# Designing a minibinder for a Chloroflexota nuclease

The target is a PD-(D/E)XK nuclease family protein from a Chloroflexota bacterium.

Target sequence: MVNLRSGGPYIWATWLPRLLSGESSCEWAGWFKARHDGGSWVKRPSDFDQTQWLLNHTALLNEQRREWEGRGYEVFTEGQNSFNLRGKTAVLAGKPDLVARRGDEVVVIDAKTGKPGPAHAIQVAIYQYALPRALKRYRGLTLAGQVAYQDHQVEVPVQTVDKAFVQNVGQLITRLAAEIPARQVPSLDECRYCEITSADCPVRVEGSSVEEGVTEDF

Starting binder: QSEIDRAFDSLSEKEKEELKEFFESGDPDELYEFLEKKGLLKDGVSFEEVNAFILKKLFGIDVDFQ

In silico complex, binder last:
Amino acid sequence: MVNLRSGGPYIWATWLPRLLSGESSCEWAGWFKARHDGGSWVKRPSDFDQTQWLLNHTALLNEQRREWEGRGYEVFTEGQNSFNLRGKTAVLAGKPDLVARRGDEVVVIDAKTGKPGPAHAIQVAIYQYALPRALKRYRGLTLAGQVAYQDHQVEVPVQTVDKAFVQNVGQLITRLAAEIPARQVPSLDECRYCEITSADCPVRVEGSSVEEGVTEDF
Amino acid sequence: QSEIDRAFDSLSEKEKEELKEFFESGDPDELYEFLEKKGLLKDGVSFEEVNAFILKKLFGIDVDFQ
């Protein structure tokens, strides 16, 4: 039996960027996860190689940490940056990879081992908004941001977190926290990587326009 | 026996299946949330160390992070 979260709607920051960029359209999936206890529903296994991802991500994270420390920054990692930002309708949760600080100069860095995409900068911008509001360590500071790929970086300037951006994030959070969700968006593209099964999403599209016969090791 | 080893061994078979399910679903934040609720993120143990432990105990895979 699927249970509501006892503490009310709870949204991981990583669930928002693709919806905000338009790369994903199924807000219902975000709503379902925001409102329901994660232990109370069955998840579809990912085809993604979690072991290889973990190795690659950790290596990049450690390389970035060493680089920023070598430039004289104090670096905070992983759980040190974990936050719960309480809003009117929900809690926004995050665990930013790296935050580098030197005096009042603060940069949040997110390590990405996959292909570049527009959602990556949006994720960083959400952290730039959330960190000074959620953690005493960053209170009163204005954070710059960076997406760190394996062979280059993309800057996310302070100006990315403007009034319109904050409004868009807040409106999406409000919709994902609502008692009545947006409609499901069943399609091969939306459902292919969705972890919610047909047990909870009866309109889920299972599909195979994808060529069969070889499983990729990502 | 290490502290994480004891915490893992105290999990029920249902909880171990839940842990496997969270790990395999591919959302590291949901996994982090589950681990935190179950007390598997103890003082001084990183998320990467816990993931390496999960790989070994549930999947028989040894990894070494630098």
């Amino acid at each position: 039996m699927v249970n509501l979260r006892s503490g009310g709607p709870y949204i991981w920051a990583t669930w928002l960027p693709r919806l905000l960029s338009g790369e994903s359209s199924c807000e219902w999936a975000g709503w379902f996860k925001a409102r329901h206890d994660g232990g109370s529903w069955v998840k579809r296994p990912s085809d993604f190689d979690q072991t290889q991802w973990l190795l690659n991500h950790t290596a990049l994270l450690n390389e970035q940490r060493r680089e920023w420390e070598g430039r004289g920054y104090e670096v905070f990692t992983e759980g040190q940056n974990s936050f719960n930002l309480r809003g009117k309708t929900a809690v926004l949760a995050g665990k930013p990879d790296l935050v580098a600080r030197r005096g009042d100069e603060v940069v949040v860095i997110d390590a990405k081992t996959g292909k570049p995409g527009p959602a990556h900068a949006i994720q960083v911008a959400i952290y730039q908004y959330a960190l000074p509001r959620a953690l005493k360590r960053y209170r009163g500071l204005t954070l710059a941001g960076q997406v760190a790929y394996q062979d280059h970086q993309v800057e996310v300037p302070v100006q990315t977190v403007d009034k319109a951006f904050v409004q868009n994030v807040g409106q999406l959070i409000t919709r994902l926290a609502a008692e009545i969700p947006a409609r499901q968006v069943p399609s091969l593209d939306e459902c292919r990587y969705c972890e919610i099964t047909s047990a909870d999403c009866p309109v889920r599209v299972e599909g195979s326009s994808v060529e069969e016969g070889v499983t990729e090791d990502f | 026996q290490s502290e994480i080893d004891r915490a893992f061994d105290s999990l029920s078979e249902k909880e171990k299946e839940e842990l496997k399910e969270f790990f395999e679903s591919g959302d590291p934040d949901e996994l982090y949330e589950f681990l935190e609720k179950k007390g598997l993120l103890k003082d001084g143990v990183s998320f990467e160390e816990v993931n390496a432990f999960i790989l070994k105990k549930l999947f028989g895979i040894d990894v070494d992070f630098q």

All structures and outcomes here are computational predictions, not experimental measurements.

## Design 1: P28->N/E33->Q

In the starting binder, our first template, P28 rests against target W53. Binder E33 forms a salt bridge with target R5, touches Y10 and hydrogen-bonds to W12. Predicted affinity decreases sharply. N28 adds a hydrogen bond to target Q50, but Q33 retains only the Y10 contact. Losing the glutamate's charge and hydrogen bond is a plausible cause.

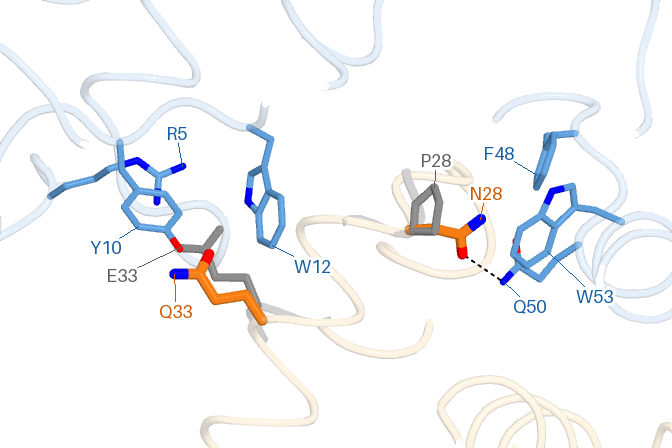
E33->Q and P28->N near target R5, Y10, W12, Q50 and W53, with old side chains gray, new ones orange and target residues blue. Here and below, any dashes link polar atoms that lie close in one sampled model; only those that persist from model to model count as bonds in the text.

## Design 2: Y32->W/Q66->N

Binder Y32 lies against target W12 and K95, while Q66 grazes target N62. The design is predicted to bind more tightly and becomes the template. W32 meets target G79 and K95, and N66 has no stable contact. The larger ring may cover this surface better, though neither mutation is tested alone.

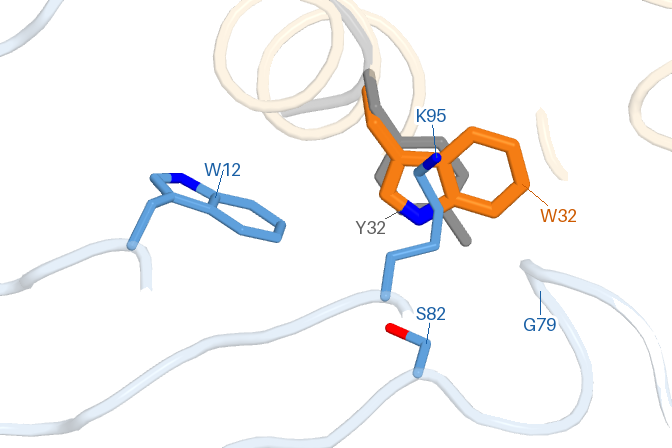
Y32->W with target W12, G79, S82 and K95.

## Design 3: S25->Q/F47->Y

Binder S25 touches target K43 and hydrogen-bonds to E195; F47 contacts target T58, L61 and E78. The pair is predicted to be very damaging. Y47 gains a hydrogen bond to target N62, but Q25 loses the one to E195. Binder E21 and E24 also lose their bonds to the target backbone, suggesting that the longer glutamine displaces their helix.

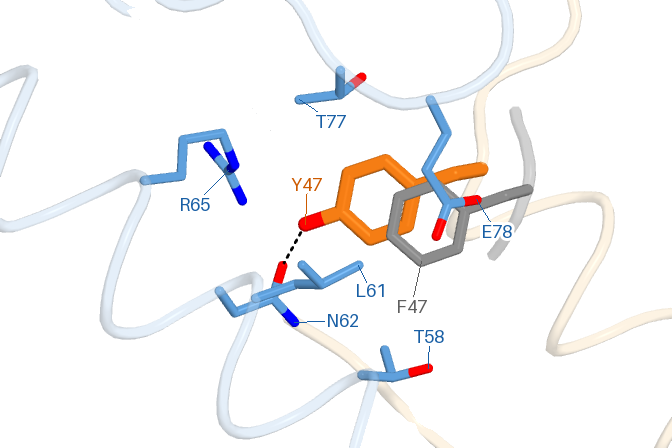
F47->Y with target T58, L61, N62, T77 and E78.

## Design 4: D27->V/N51->L

Binder D27 hydrogen-bonds to target W15, close to the like-charged E195, and N51 sits against target L54. Predicted affinity decreases steeply, and the binder cannot be placed reliably. Valine's side chain cannot accept a hydrogen bond from W15, which may matter more than relieving charge repulsion.

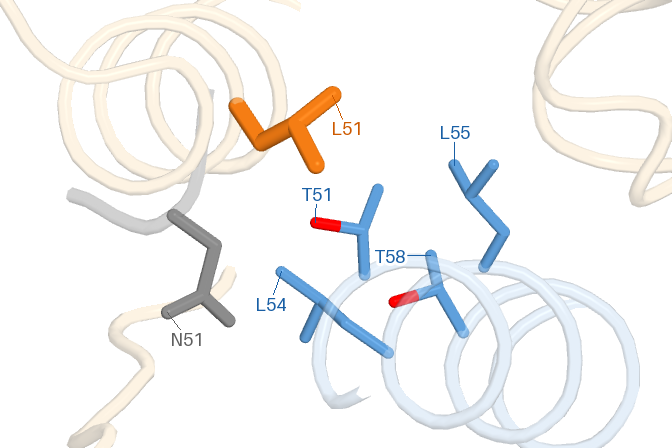
N51->L with target T51, L54, L55 and T58.

## Design 5: E33->L/L55->R

Binder E33 engages target R5, Y10 and W12, while the binder's L55 touches target T51 and L54. This design is predicted to bind far more weakly, with no dependable placement. Removing a salt bridge and putting a charge on a largely nonpolar patch could each be costly.

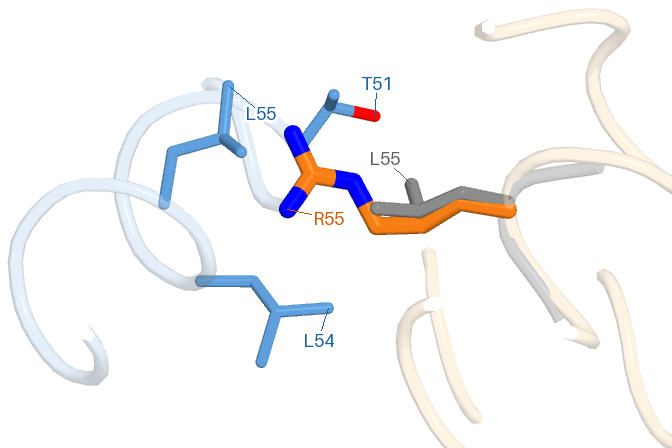
L55->R laid onto the template's pose, with target T51, L54 and L55.

## Design 6: E21->Q/E30->F

Binder E21 hydrogen-bonds to the backbone of target K43, and E30 lies against target W15, near E195. Predicted affinity decreases. Q21 keeps its bond, and F30 spreads across target W15, K33, G38, W41 and K43. Meanwhile binder S25 loses target E195, and P28 loses W53. The ring may shift the binder, and both mutations remove negative charge near target lysines.

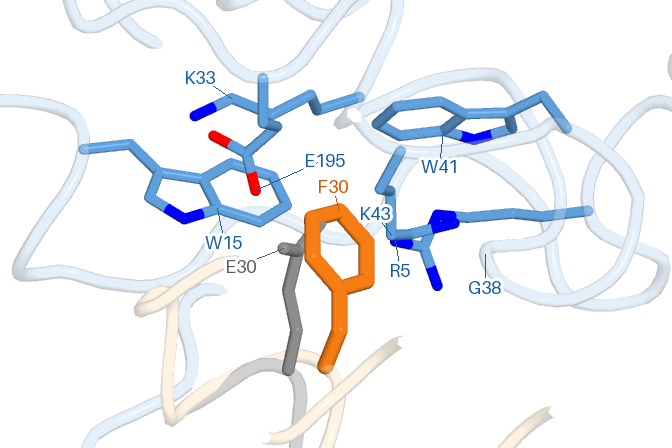
E30->F with target W15, K33, G38, W41, K43 and E195.

## Design 7: E18->Y/E30->Y/W32->L

Binder E18 brushes target G39, E30 touches target W15, and W32 covers target G79 and K95. Together the mutations are predicted to be severely damaging. The binding arrangement is uncertain, but shrinking W32 or again placing a ring at position 30 may contribute.

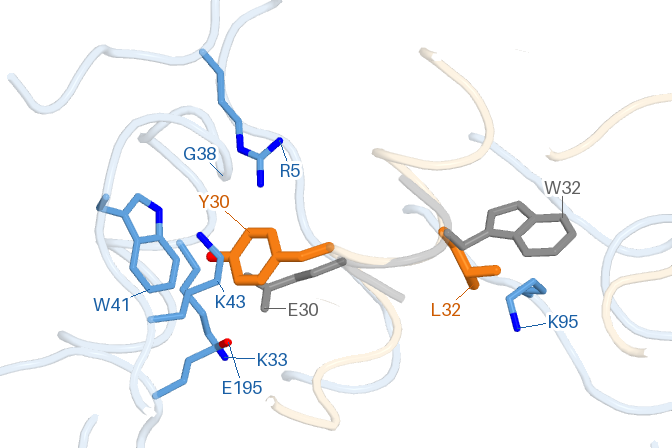
E30->Y and W32->L laid onto the template's pose, with target K33, W41, K43 and K95.

## Design 8: E24->Q/E48->Q/D64->T

Binder E24 makes a backbone-to-backbone hydrogen bond with target S46. Binder E48 only skims target T58, N62 and R65, and D64 has no lasting contact. Predicted affinity increases, making this the template.

Q24 preserves the backbone bond, Q48 settles against target T58 and hydrogen-bonds to N62, and T64 grazes target L55. Binder W32 regains target W12, and N66 makes a backbone hydrogen bond to target R66. Neutralizing position 48 near target E78 may ease repulsion, although all three mutations remove an acid and none is isolated.

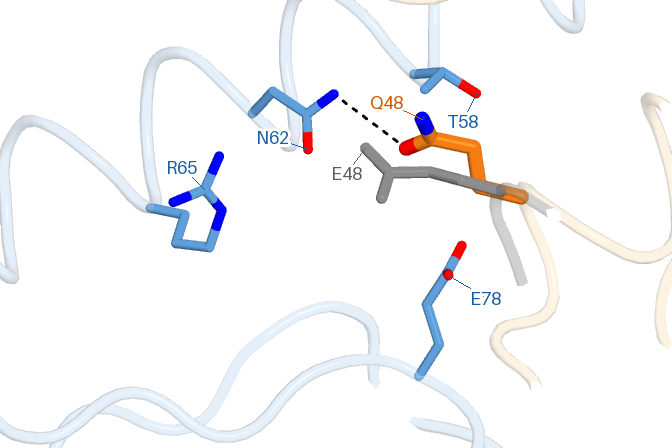
E48->Q with target T58, N62, R65 and E78.

## Design 9: E21->K/F22->M/F65->Y

Binder E21 and F22 both touch target K43, with F22 also covering G38 and G39. Binder F65 lies on target L54, L55 and T58. Much weaker binding is predicted. K21 loses steady contact, M22 leaves the glycines, and Y65 leaves L54. Target K43 may repel the new lysine, and glycine's exposed backbone probably suits a flat ring better than methionine.

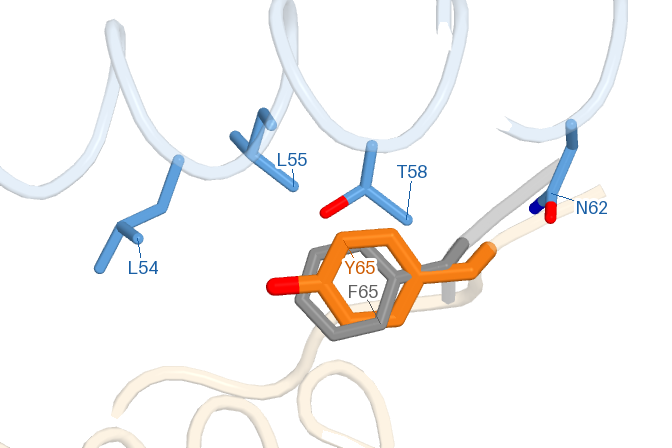
F65->Y with target L54, L55, T58 and N62.

## Design 10: D29->N/I61->M

Binder D29 touches target W12 and hydrogen-bonds to T14; I61 just reaches target T51. Predicted affinity decreases greatly. Yet N29 keeps both interactions and M61 sits more firmly on T51. Binder E30 loses target W15, but the contacts do not readily explain so large a drop.

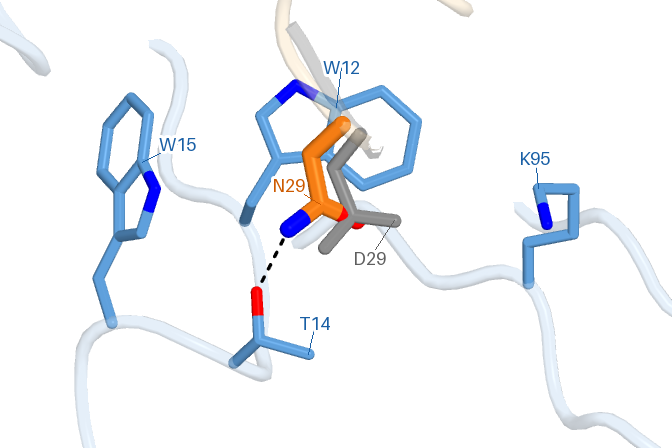
D29->N with target W12, T14, W15 and K95.

## Design 11: E30->K/N66->W

Binder E30 rests on target W15, and N66 bonds to target R66 through its backbone. The combination is predicted to be highly damaging and leaves the binder's position unresolved. A lysine might complement target E195, but target K33 and K43 are also nearby and could repel it. The bulky terminal tryptophan may share the blame.

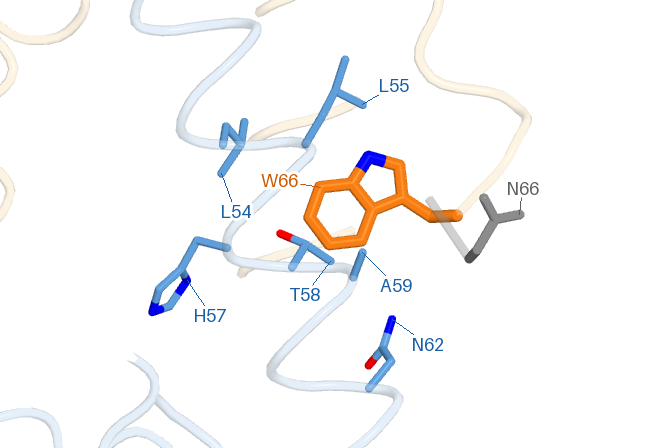
N66->W laid onto the template's pose, with target L55, T58, A59 and N62.

## Design 12: E30->V/F47->L/L55->E

Binder E30 contacts target W15, F47 meets target E78 and K95, and L55 touches target T51. The design is predicted to bind much more weakly, and no reliable complex emerges. Smaller side chains at 30 and 47 may leave gaps, while position 55 again receives a charge on a mostly nonpolar surface.

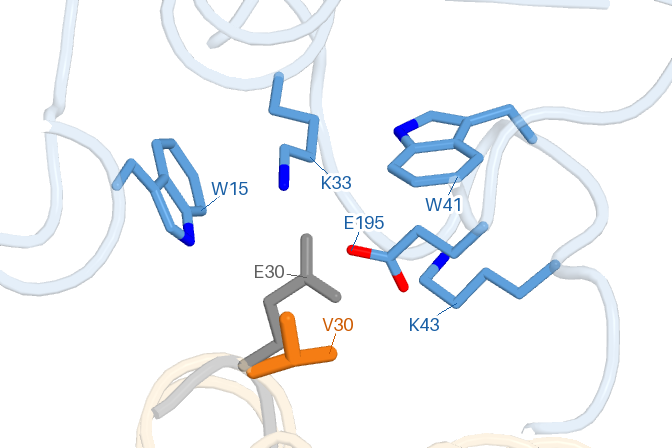
E30->V laid onto the template's pose, with target W15, K33, W41, K43 and E195.

## Design 13: E33->K/F65->Y

Binder E33 pairs with target R5 beside Y10 and W12, and F65 covers target L54, L55 and T58. Predicted affinity decreases drastically, with the docking left uncertain. Lysine would turn attraction to R5 into repulsion, and tyrosine brings a hydroxyl to a leucine-rich patch.

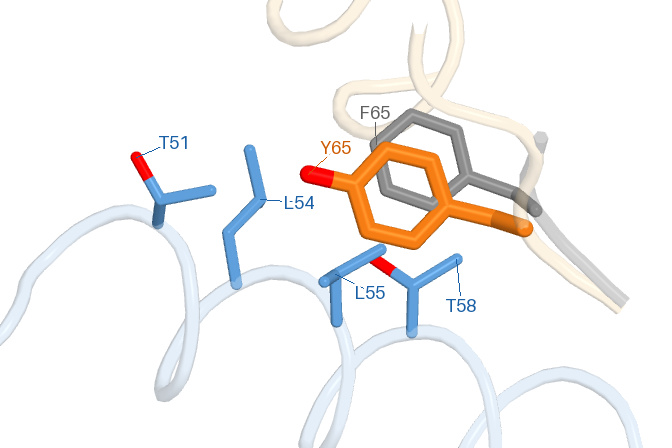
F65->Y laid onto the template's pose, with target T51, L54, L55 and T58.

## Design 14: F23->Y/L55->V

Binder F23 lies against target Q50 and L54, and L55 against target T51. These modest changes are predicted to be damaging. Y23 trades its packing for a backbone hydrogen bond to Q50, and the shorter V55 hardly reaches T51. Looser nonpolar contact is a likely explanation.

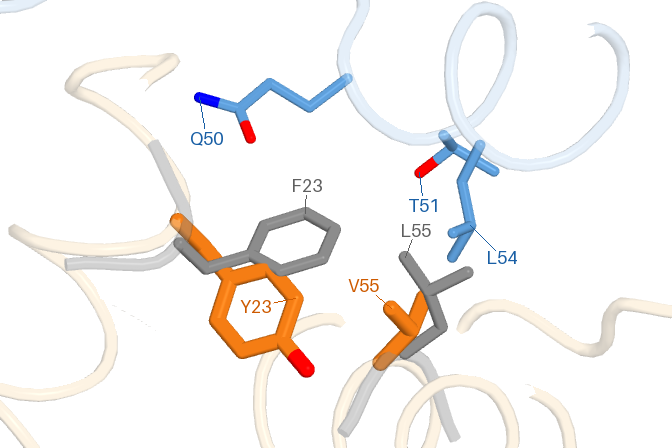
F23->Y and L55->V with target Q50, T51 and L54.

## Design 15: S25->Q/P28->W

Binder S25 touches target K43, and P28 lightly contacts target W53. Predicted affinity decreases by a wide margin. Q25 gains hydrogen bonds to target R44 and Q50, and W28 spans target Q50, W53 and L54. However, binder Q24 loses its backbone bond to target S46, as position 24 did in design 3. The added bulk seems to push this helix out of place despite the new contacts.

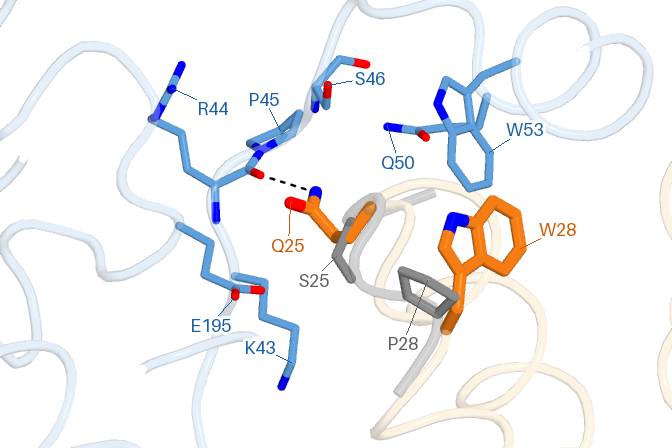
S25->Q and P28->W with target K43, R44, S46, Q50 and W53.

## Design 16: S25->A/F65->L

Binder S25 sits against target K43, and F65 against target L54, L55 and T58. The pair is predicted to be advantageous and is carried forward. A25 keeps K43, and L65 keeps L54 and T58. Binder Q48 now touches target L54 and hydrogen-bonds to E78 instead of N62. Small, helix-favoring alanine may fit where glutamine crowds, and leucine keeps position 65 nonpolar; either could account for the gain.

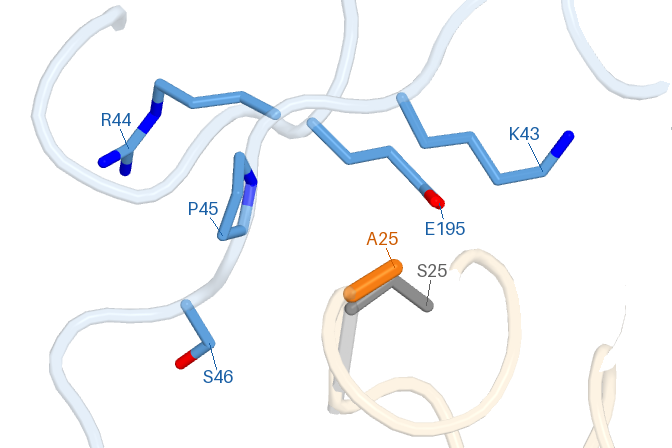
S25->A with target K43, R44, P45, S46 and E195.

## What this target wants

Design 16 is the best overall, with a confidently modelled interface and much tighter predicted binding than the start. It carries E24->Q/S25->A/Y32->W/E48->Q/D64->T/F65->L/Q66->N.

Final binder: QSEIDRAFDSLSEKEKEELKEFFQAGDPDELWEFLEKKGLLKDGVSFQEVNAFILKKLFGIDVTLN

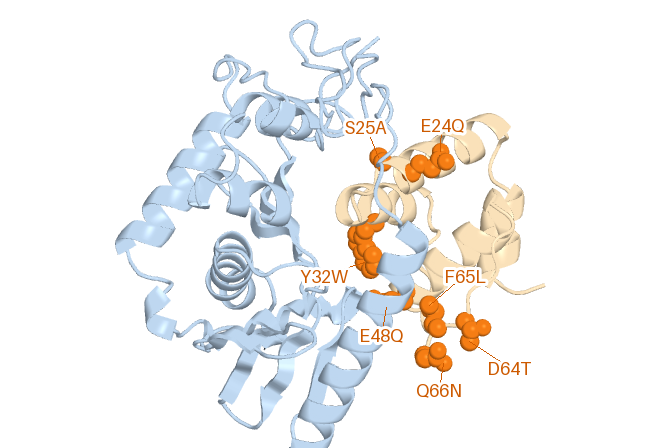
The final complex, with the target pale blue, the binder pale orange and side chains that differ from the start as orange spheres.

Because mutations always come in groups, the preferences at single positions are inferences. Along target G38 to Q50, the predictions favor binder E21 beside K43, phenylalanines at 22 and 23, and a small residue at 25 that lets position 24 keep its backbone bond to S46.

Around target R5, W12, T14 and W15, they favor retaining the binder's acids D27, D29, E30 and E33, with compact P28 against target W53 and a large ring at 32 against target W12, G79 and K95.

Along the target helix bearing T51, L54 and T58, they favor leucines at binder 55 and 65, F47 beside target E78, and neutral, polar Q48 and N51.

The predictions disfavor bulk at binder 25 and 28, lysine at 21, 30 or 33, charge at 55, and tyrosine in place of the interface phenylalanines. New contacts offer little predicted benefit when they come at the cost of those that already seat the binder.